The binder covers a patch of the target made of a helix, rich in acidic side chains and carrying an exposed histidine, and the beta strand beside it. The target is a glycosyltransferase family 2 protein from Phascolarctobacterium, possibly just one domain of it, and the binder is a nanobody. All structures and binding outcomes here are computed predictions, not measurements.

Target sequence: MNKEPLINIIVPVYNTEKYIRKCLDSIVNQTYRNLEIILVDDGSTDSSGDICDEYAHKDARIKVIHKENGGVSSARNAALDLCTPGGGTSLPLLTVMIG

Starting nanobody: QVQLVESGGGSVQAGGSLRLSCAASGNTSSLKFMGWFRQGPGKEREGVASIMIRLGSTYYTDSVKGRFTISQDNAKNTIYLQMNSLKPEDTAMYFCAGQKYSEYSGNFWDTVDYWGRGTQVTVSS

Backbone model:
């Protein structure tokens, strides 16, 4: 029995508390269900990191990395190290920018 | 290190109420979530309710929604579980649980760092 290929979605997060809920709601409500969603809190000083953790508690597809601020490339690389091997045959990688 | 100490368990008739308390001590600023699990006779331990300490957001399993309320008193590093309209199937050992901030996060129900010793709740018909 085959299932949809896994799609990895990487969301770099930095001081976006005003927008992050709307962004995450749109992702979790996608009709495509087989997602691994990696939120990378890149050293946020506002509530962004806590909101990431709230969403991980609500949706098992969501994982969160909290790291020191290093910019978008650093956030993407941290997420790639966490991605599930075989997350689809060609890792469709979607980076979602908030804001 | 965080220590969790539950209190308030006991025996009550169906339809009655109990209030559980869980006091946290030690490095309590490291706590992200606190909450309650329970384990009934012959059953697996299951989540009941949780609260995210800094945001105050609360979460409940379906079987207790509308009957149980989790709350916190941050000045005392304590969470509460108000249990109303108790049923015999609520009979269980209730455990306080905590999750610390860490570099990698998953949901609280699967990633508990600290457990209390538990307090027994018995609901008789």
């Amino acid at each position: 029995m085959n299932k949809e290929p896994l799609i990895n979605i990487i969301v770099p997060v930095y001081n976006t508390e005003k927008y992050i809920r709307k962004c995450l709601d749109s992702i979790v409500n996608q009709t495509y269900r087989n997602l691994e969603i990696i939120l990378v809190d890149d050293g946020s000083t506002d509530s962004s990191g806590d909101i990431c953790d709230e969403y991980a508690h609500k949706d098992a597809r969501i994982k969160v990395i909290h790291k020191e601020n290093g910019g978008v490339s650093s956030a993407r690389n941290a997420a790639l190290d966490l991605c599930t091997p075989g997350g689809g045959t060609s890792l469709p990688l979607l980076t979602v920018m908030i804001g | 290190q965080v220590q969790l100490v539950e209190s308030g368990g006991g025996s009550v008739q169906a339809g009655g109420s109990l209030r559980l308390s869980c006091a946290a001590s030690g490095n309590t600023s490291s706590l992200k979530f606190m909450g309650w699990f329970r384990q009934g006779p012959g059953k697996e331990r299951e989540g009941v309710a949780s609260i995210m300490i800094r945001l105050g957001s609360t979460y409940y399993t379906d079987s207790v929604k509308g009957r149980f309320t989790i709350s916190q008193d941050n000045a005392k590093n304590t969470i509460y579980l108000q249990m109303n309209s108790l049923k015999p199937e609520d009979t269980a050992m209730y455990f306080c649980a905590g999750q610390k901030y860490s570099e990698y996060s998953g949901n609280f129900w699967d990633t508990v760092d600290y457990w209390g010793r538990g307090t027994q709740v018995t609901v008789s018909s």

Numbering is sequential along each chain. Target residues are labelled as such, and all others belong to the nanobody. Each mutant is built on the running best, initially the starting nanobody.

The first mutant is Y104I in CDR3, where the tyrosine rests against target I65 and L82. Its predicted affinity is similar to that of the running best, and it is set aside. The isoleucine only grazes target V64 and L82, and S105 stops packing on target V64, while R54 gains packing on target D50. The aromatic ring seems dispensable.

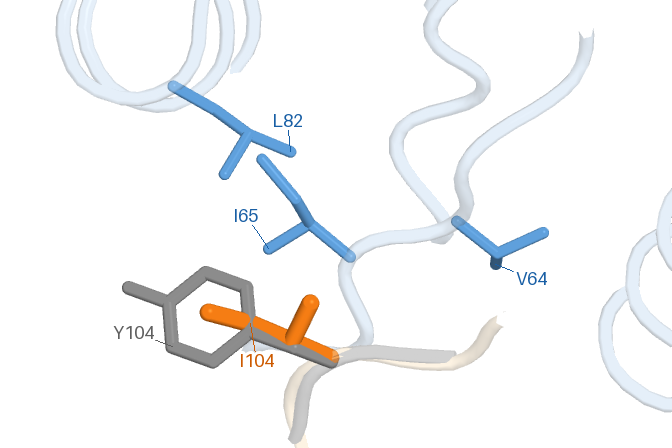
Y104I beside target V64, I65 and L82, with the old side chain gray, the new one orange and target residues blue. Throughout, dashed lines are the polar contacts of just the one model drawn; the discussion ignores those that don't recur across predictions.

G106V replaces a CDR3 glycine that just brushes target A56. With this mutation, recognition of the target is expected to improve, and it becomes the running best. The valine lightly touches target A56 and K63. So little added contact explains little, though valine may also stiffen the loop.

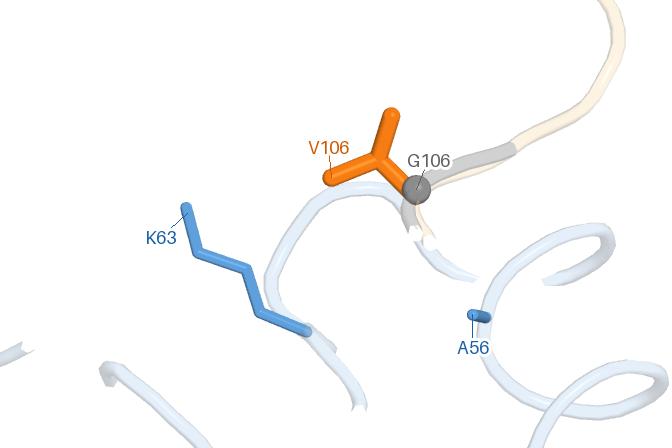
G106V with target A56 and K63.

L55R, Q99W and D110R come together. L55 in CDR2 lies against target D50, I51 and E54, while the two CDR3 residues have no steady contact. The predicted verdict is a large loss, and the mutant is dropped. The model cannot place it confidently on the target, so contacts offer no explanation and no single mutation can be blamed.

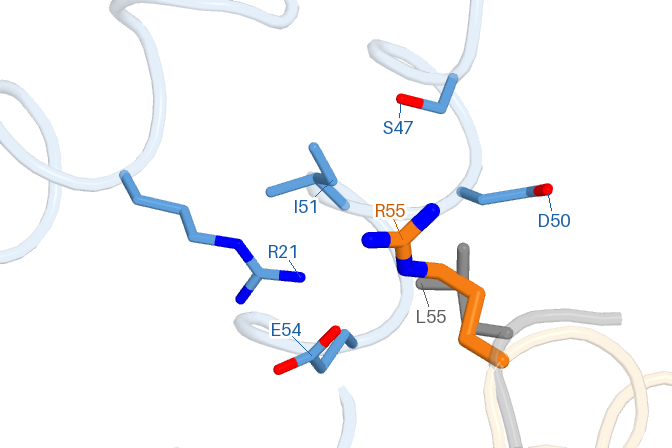
L55R with target R21, S47, D50, I51 and E54.

S102K and F108V both alter CDR3. S102 grazes target H66, and F108 packs against target H57 and makes a backbone hydrogen bond with it. The modelled binding outlook is negative, so neither is kept. K102 still only grazes target H66, and V108 retains packing but loses the hydrogen bond. L55 also loses packing on target E54, and N107 on target H57. A looser hold on the histidine is a plausible cause, though the lysine may contribute.

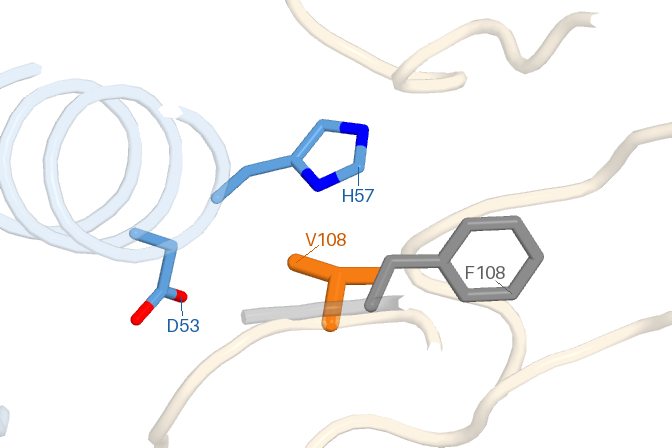
F108V with target D53 and H57.

The next mutant pairs S57N in CDR2 with N107S in CDR3. S57 barely reaches target E54, and N107 leans on target H57. In silico the pair looks like a wash, and the running best stands. N57 hydrogen-bonds to target E54, and S107 adds hydrogen bonds to target H57, including its backbone, but L55 loses packing on target E54. The new bonds may merely replace bonds to water.

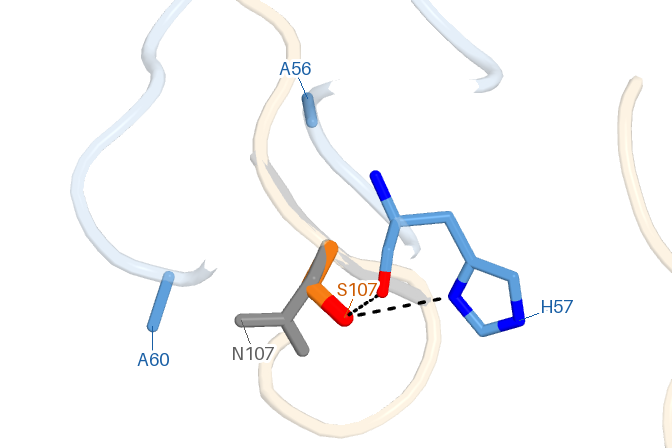
N107S with target A56, H57 and A60.

L55R returns, now with E103A in CDR3. L55 covers target D50, I51 and E54, and E103 pairs backbone to backbone with target H66. Predicted binding is stronger, and both mutations are carried forward. R55 forms a salt bridge with target E54, hydrogen-bonds to target S47 and packs on target D50, although it sits near the like charge of target R21. A103 keeps the backbone bond, and Y104 gains packing on target K63. Either the salt bridge or shedding a negative charge near an acidic surface could help. The earlier triple mutant's loss now seems more likely to involve Q99W or D110R.

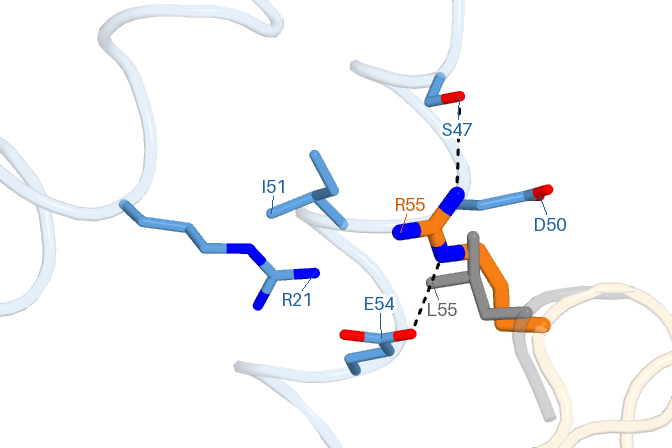
L55R with target R21, S47, D50, I51 and E54.

S50L, Y59R and A103D are combined next. In CDR2, S50 hydrogen-bonds to target H57 and Y59 rests on target H57 and K58, while A103 holds the backbone bond to target H66. Computed affinity is far lower than for the running best, and the mutant is discarded. No reliable binding arrangement emerges. Leucine cannot make the serine's hydrogen bond, and arginine could be repelled by target K58, but the three effects cannot be separated.

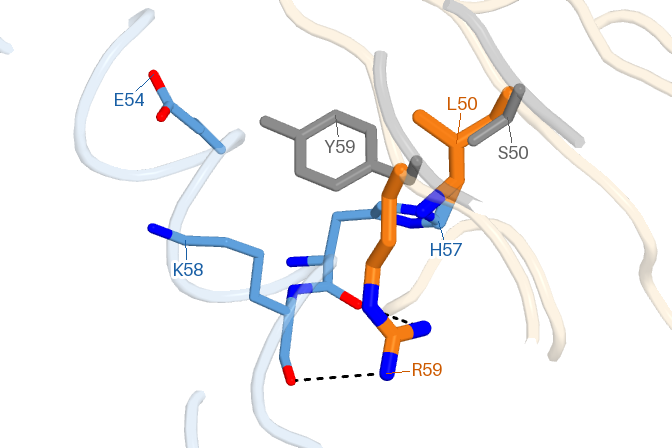
Y59R and S50L with target E54, H57 and K58.

S105N changes a CDR3 serine that hydrogen-bonds to target D53 and pairs its backbone with target V64. Recognition is predicted to deteriorate sharply, so the serine stays. Asparagine keeps the backbone pairing but loses the bond to target D53, and Y104 shifts from target K63 and L82 to target I65. The longer amide probably cannot reproduce the hydroxyl's geometry.

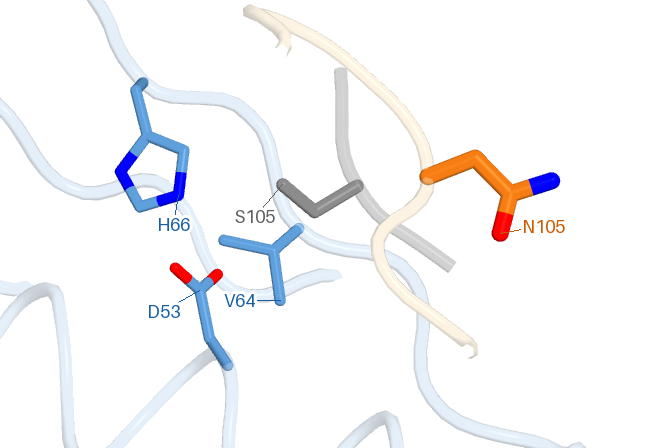
S105N with target D53, V64 and H66.

S105I puts a hydrophobic side chain in place of the same link to target D53. The computed verdict is a large loss, and it is not kept. Pairing with target V64 survives, and both I105 and F33 now pack on target D53, but the hydrogen bond is gone. Both substitutions suggest that the aspartate needs a small polar partner, for which packing is no substitute.

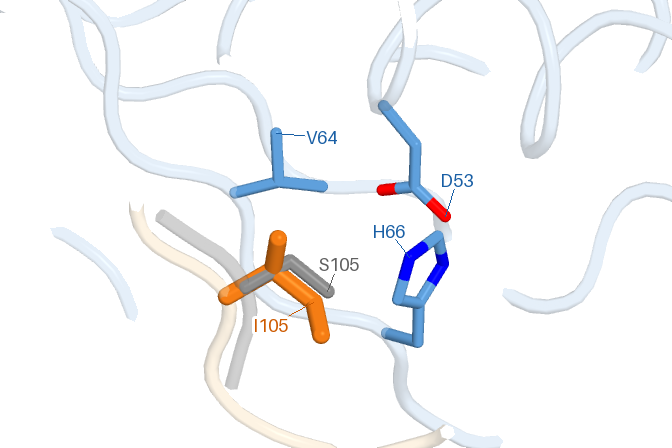
S105I with target D53, V64 and H66.

F33V shrinks a CDR1 side chain that lies against target H57. The predicted binding outlook is strongly negative, and the phenylalanine is retained. The model finds no convincing placement for this mutant. The ring probably forms a wall of the pocket around the histidine, and may also support the neighbouring loops.

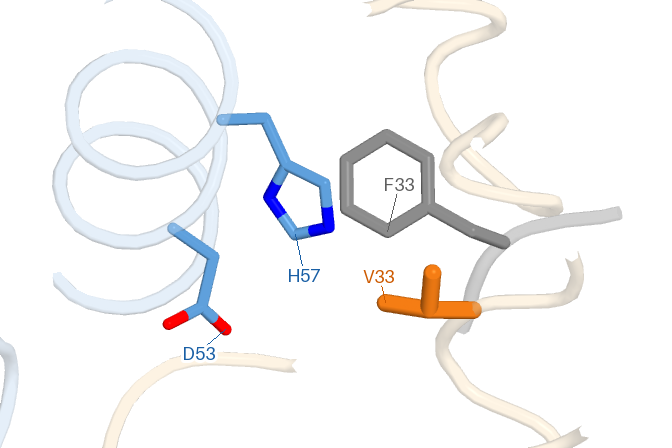
F33V with target D53 and H57.

S57G removes a CDR2 side chain that, in the running best, hydrogen-bonds to target E54. In silico it looks like a downgrade, and the serine remains. Glycine makes no steady contact, so the lost bond is a likely cause, perhaps along with a floppier loop.

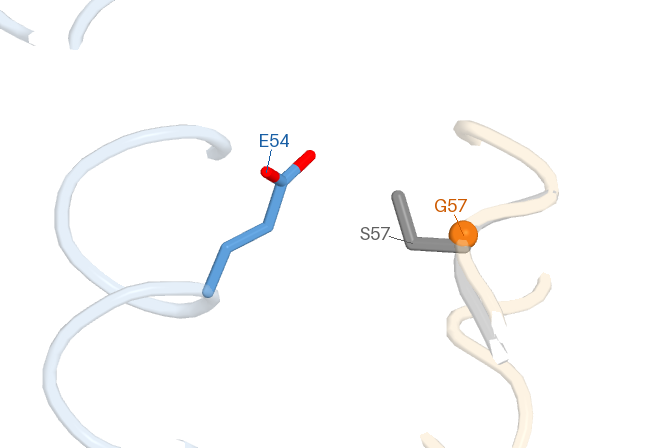
S57G with target E54.

K100S, A103K and V106G all fall in CDR3. K100 has no steady contact, A103 pairs with the backbone of target H66, and V106 by now packs on target K63. Modelled binding is weaker, and none is adopted. S100 makes no steady contact either, and K103 keeps the backbone bond. G106 only brushes target A56, and Y104 moves from target K63 to I65. Undoing the earlier valine gain could account for the result, although the other mutations may share in it.

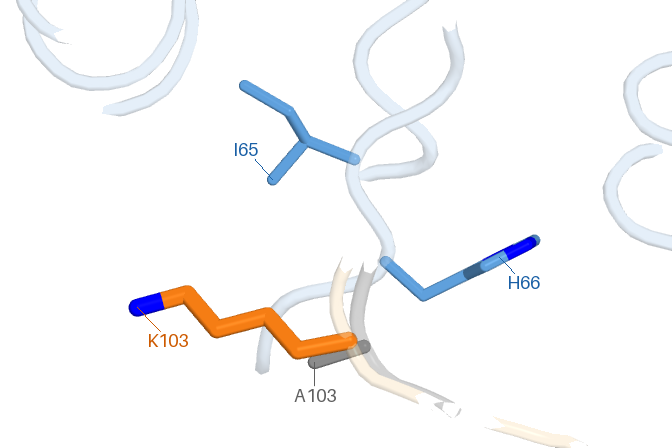
A103K with target I65 and H66.

Another mutant combines R55I, Y59H and N107G. R55 engages target S47, D50 and E54, Y59 rests on target H57 and K58, and N107 lies against target H57. Predicted affinity is similar to that of the running best, which stays in place. I55 packs only on target D50, H59 only on target H57, and G107 skims target A56 and H57, while S57 gains packing on target E54. The salt bridge appears to be optional, unless relief from repulsion by target R21 or another change offsets its loss.

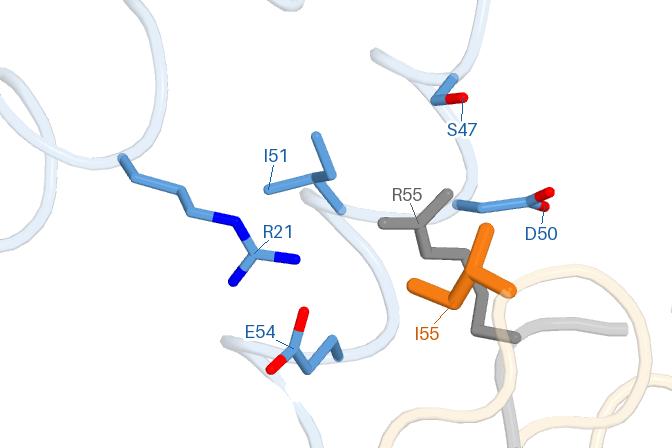
R55I with target R21, S47, D50, I51 and E54.

N107R lengthens the CDR3 side chain resting on target H57. Recognition is expected to improve, and this becomes the running best. Arginine stays against target H57 and also reaches target A60. No salt bridge appears, so the benefit plausibly comes from the long side chain covering more surface.

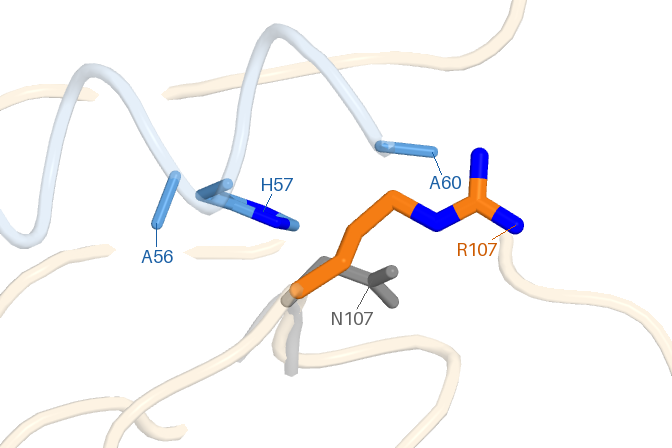
N107R with target A56, H57 and A60.

R55Y and S57K alter CDR2 together. R55 contacts target S47, D50 and E54, and S57 hydrogen-bonds to target E54. The predicted verdict is a large loss, and both are dropped. Y55 packs on and hydrogen-bonds to target D50, while K57 packs on target E54 and brings its positive charge near target R21. M52 also loses packing on target E54. Repulsion and the loss of both polar bonds to the glutamate may act together.

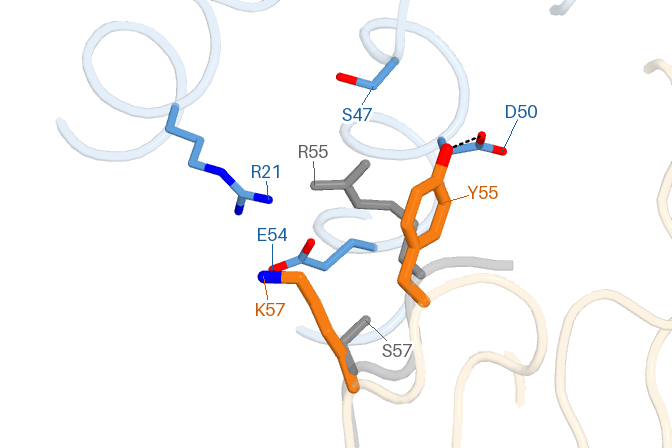
R55Y and S57K with target R21, S47, D50 and E54.

R55L, Y59L and Q99E make up another mutant. R55 has its salt bridge to target E54, Y59 lies on target H57 and K58, and Q99 has no steady contact. The computed binding outlook is positive, and all three are carried forward. L55 again covers target D50, I51 and E54, L59 keeps the tyrosine's packing partners, and E99 has no steady contact. S50 gains packing on target H57, S57 gains it on target E54, and Y101 hydrogen-bonds to target D50. CDR2 may sit more snugly on the helix, but no mutation can be credited alone.

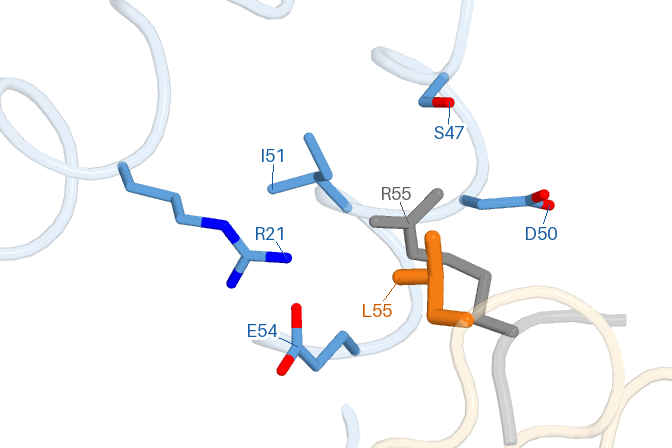
R55L with target R21, S47, D50, I51 and E54.

This last mutant is the overall best. It differs from the start by Y59L, Q99E, E103A, G106V and N107R, and is predicted to bind far better, with a confidently modelled interface.

Final nanobody: QVQLVESGGGSVQAGGSLRLSCAASGNTSSLKFMGWFRQGPGKEREGVASIMIRLGSTLYTDSVKGRFTISQDNAKNTIYLQMNSLKPEDTAMYFCAGEKYSAYSVRFWDTVDYWGRGTQVTVSS

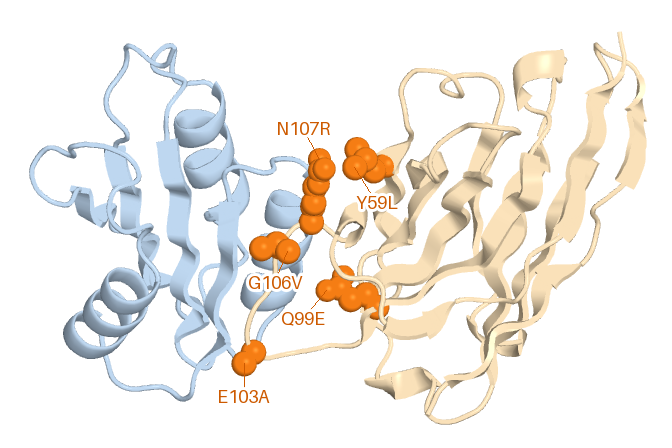
The final complex, with the target pale blue, the nanobody pale orange and side chains that differ from the start as orange spheres.

The predictions favor a binder that encloses target H57 with aromatic side chains at 33, 108 and 109, a hydrogen-bonding serine at 50 and a long arginine at 107. The helix's acids call for polar partners: K32 and especially S105 for target D53, R54 and Y101 for target D50, and S57 for target E54. M52, L55 and L59 supply hydrophobic packing along the helix, though 55 tolerates some variety. On the strand, the backbones of 103 and 105 pair with target H66 and V64, and valine at 106 is preferred to glycine beside target K63.

The predictions most clearly disfavor enlarging S105, shrinking F33 and removing the side chain at 57. On evidence from combined mutants only, they also argue against shrinking F108, leucine at 50, arginine at 59 and lysine at 57 near target R21.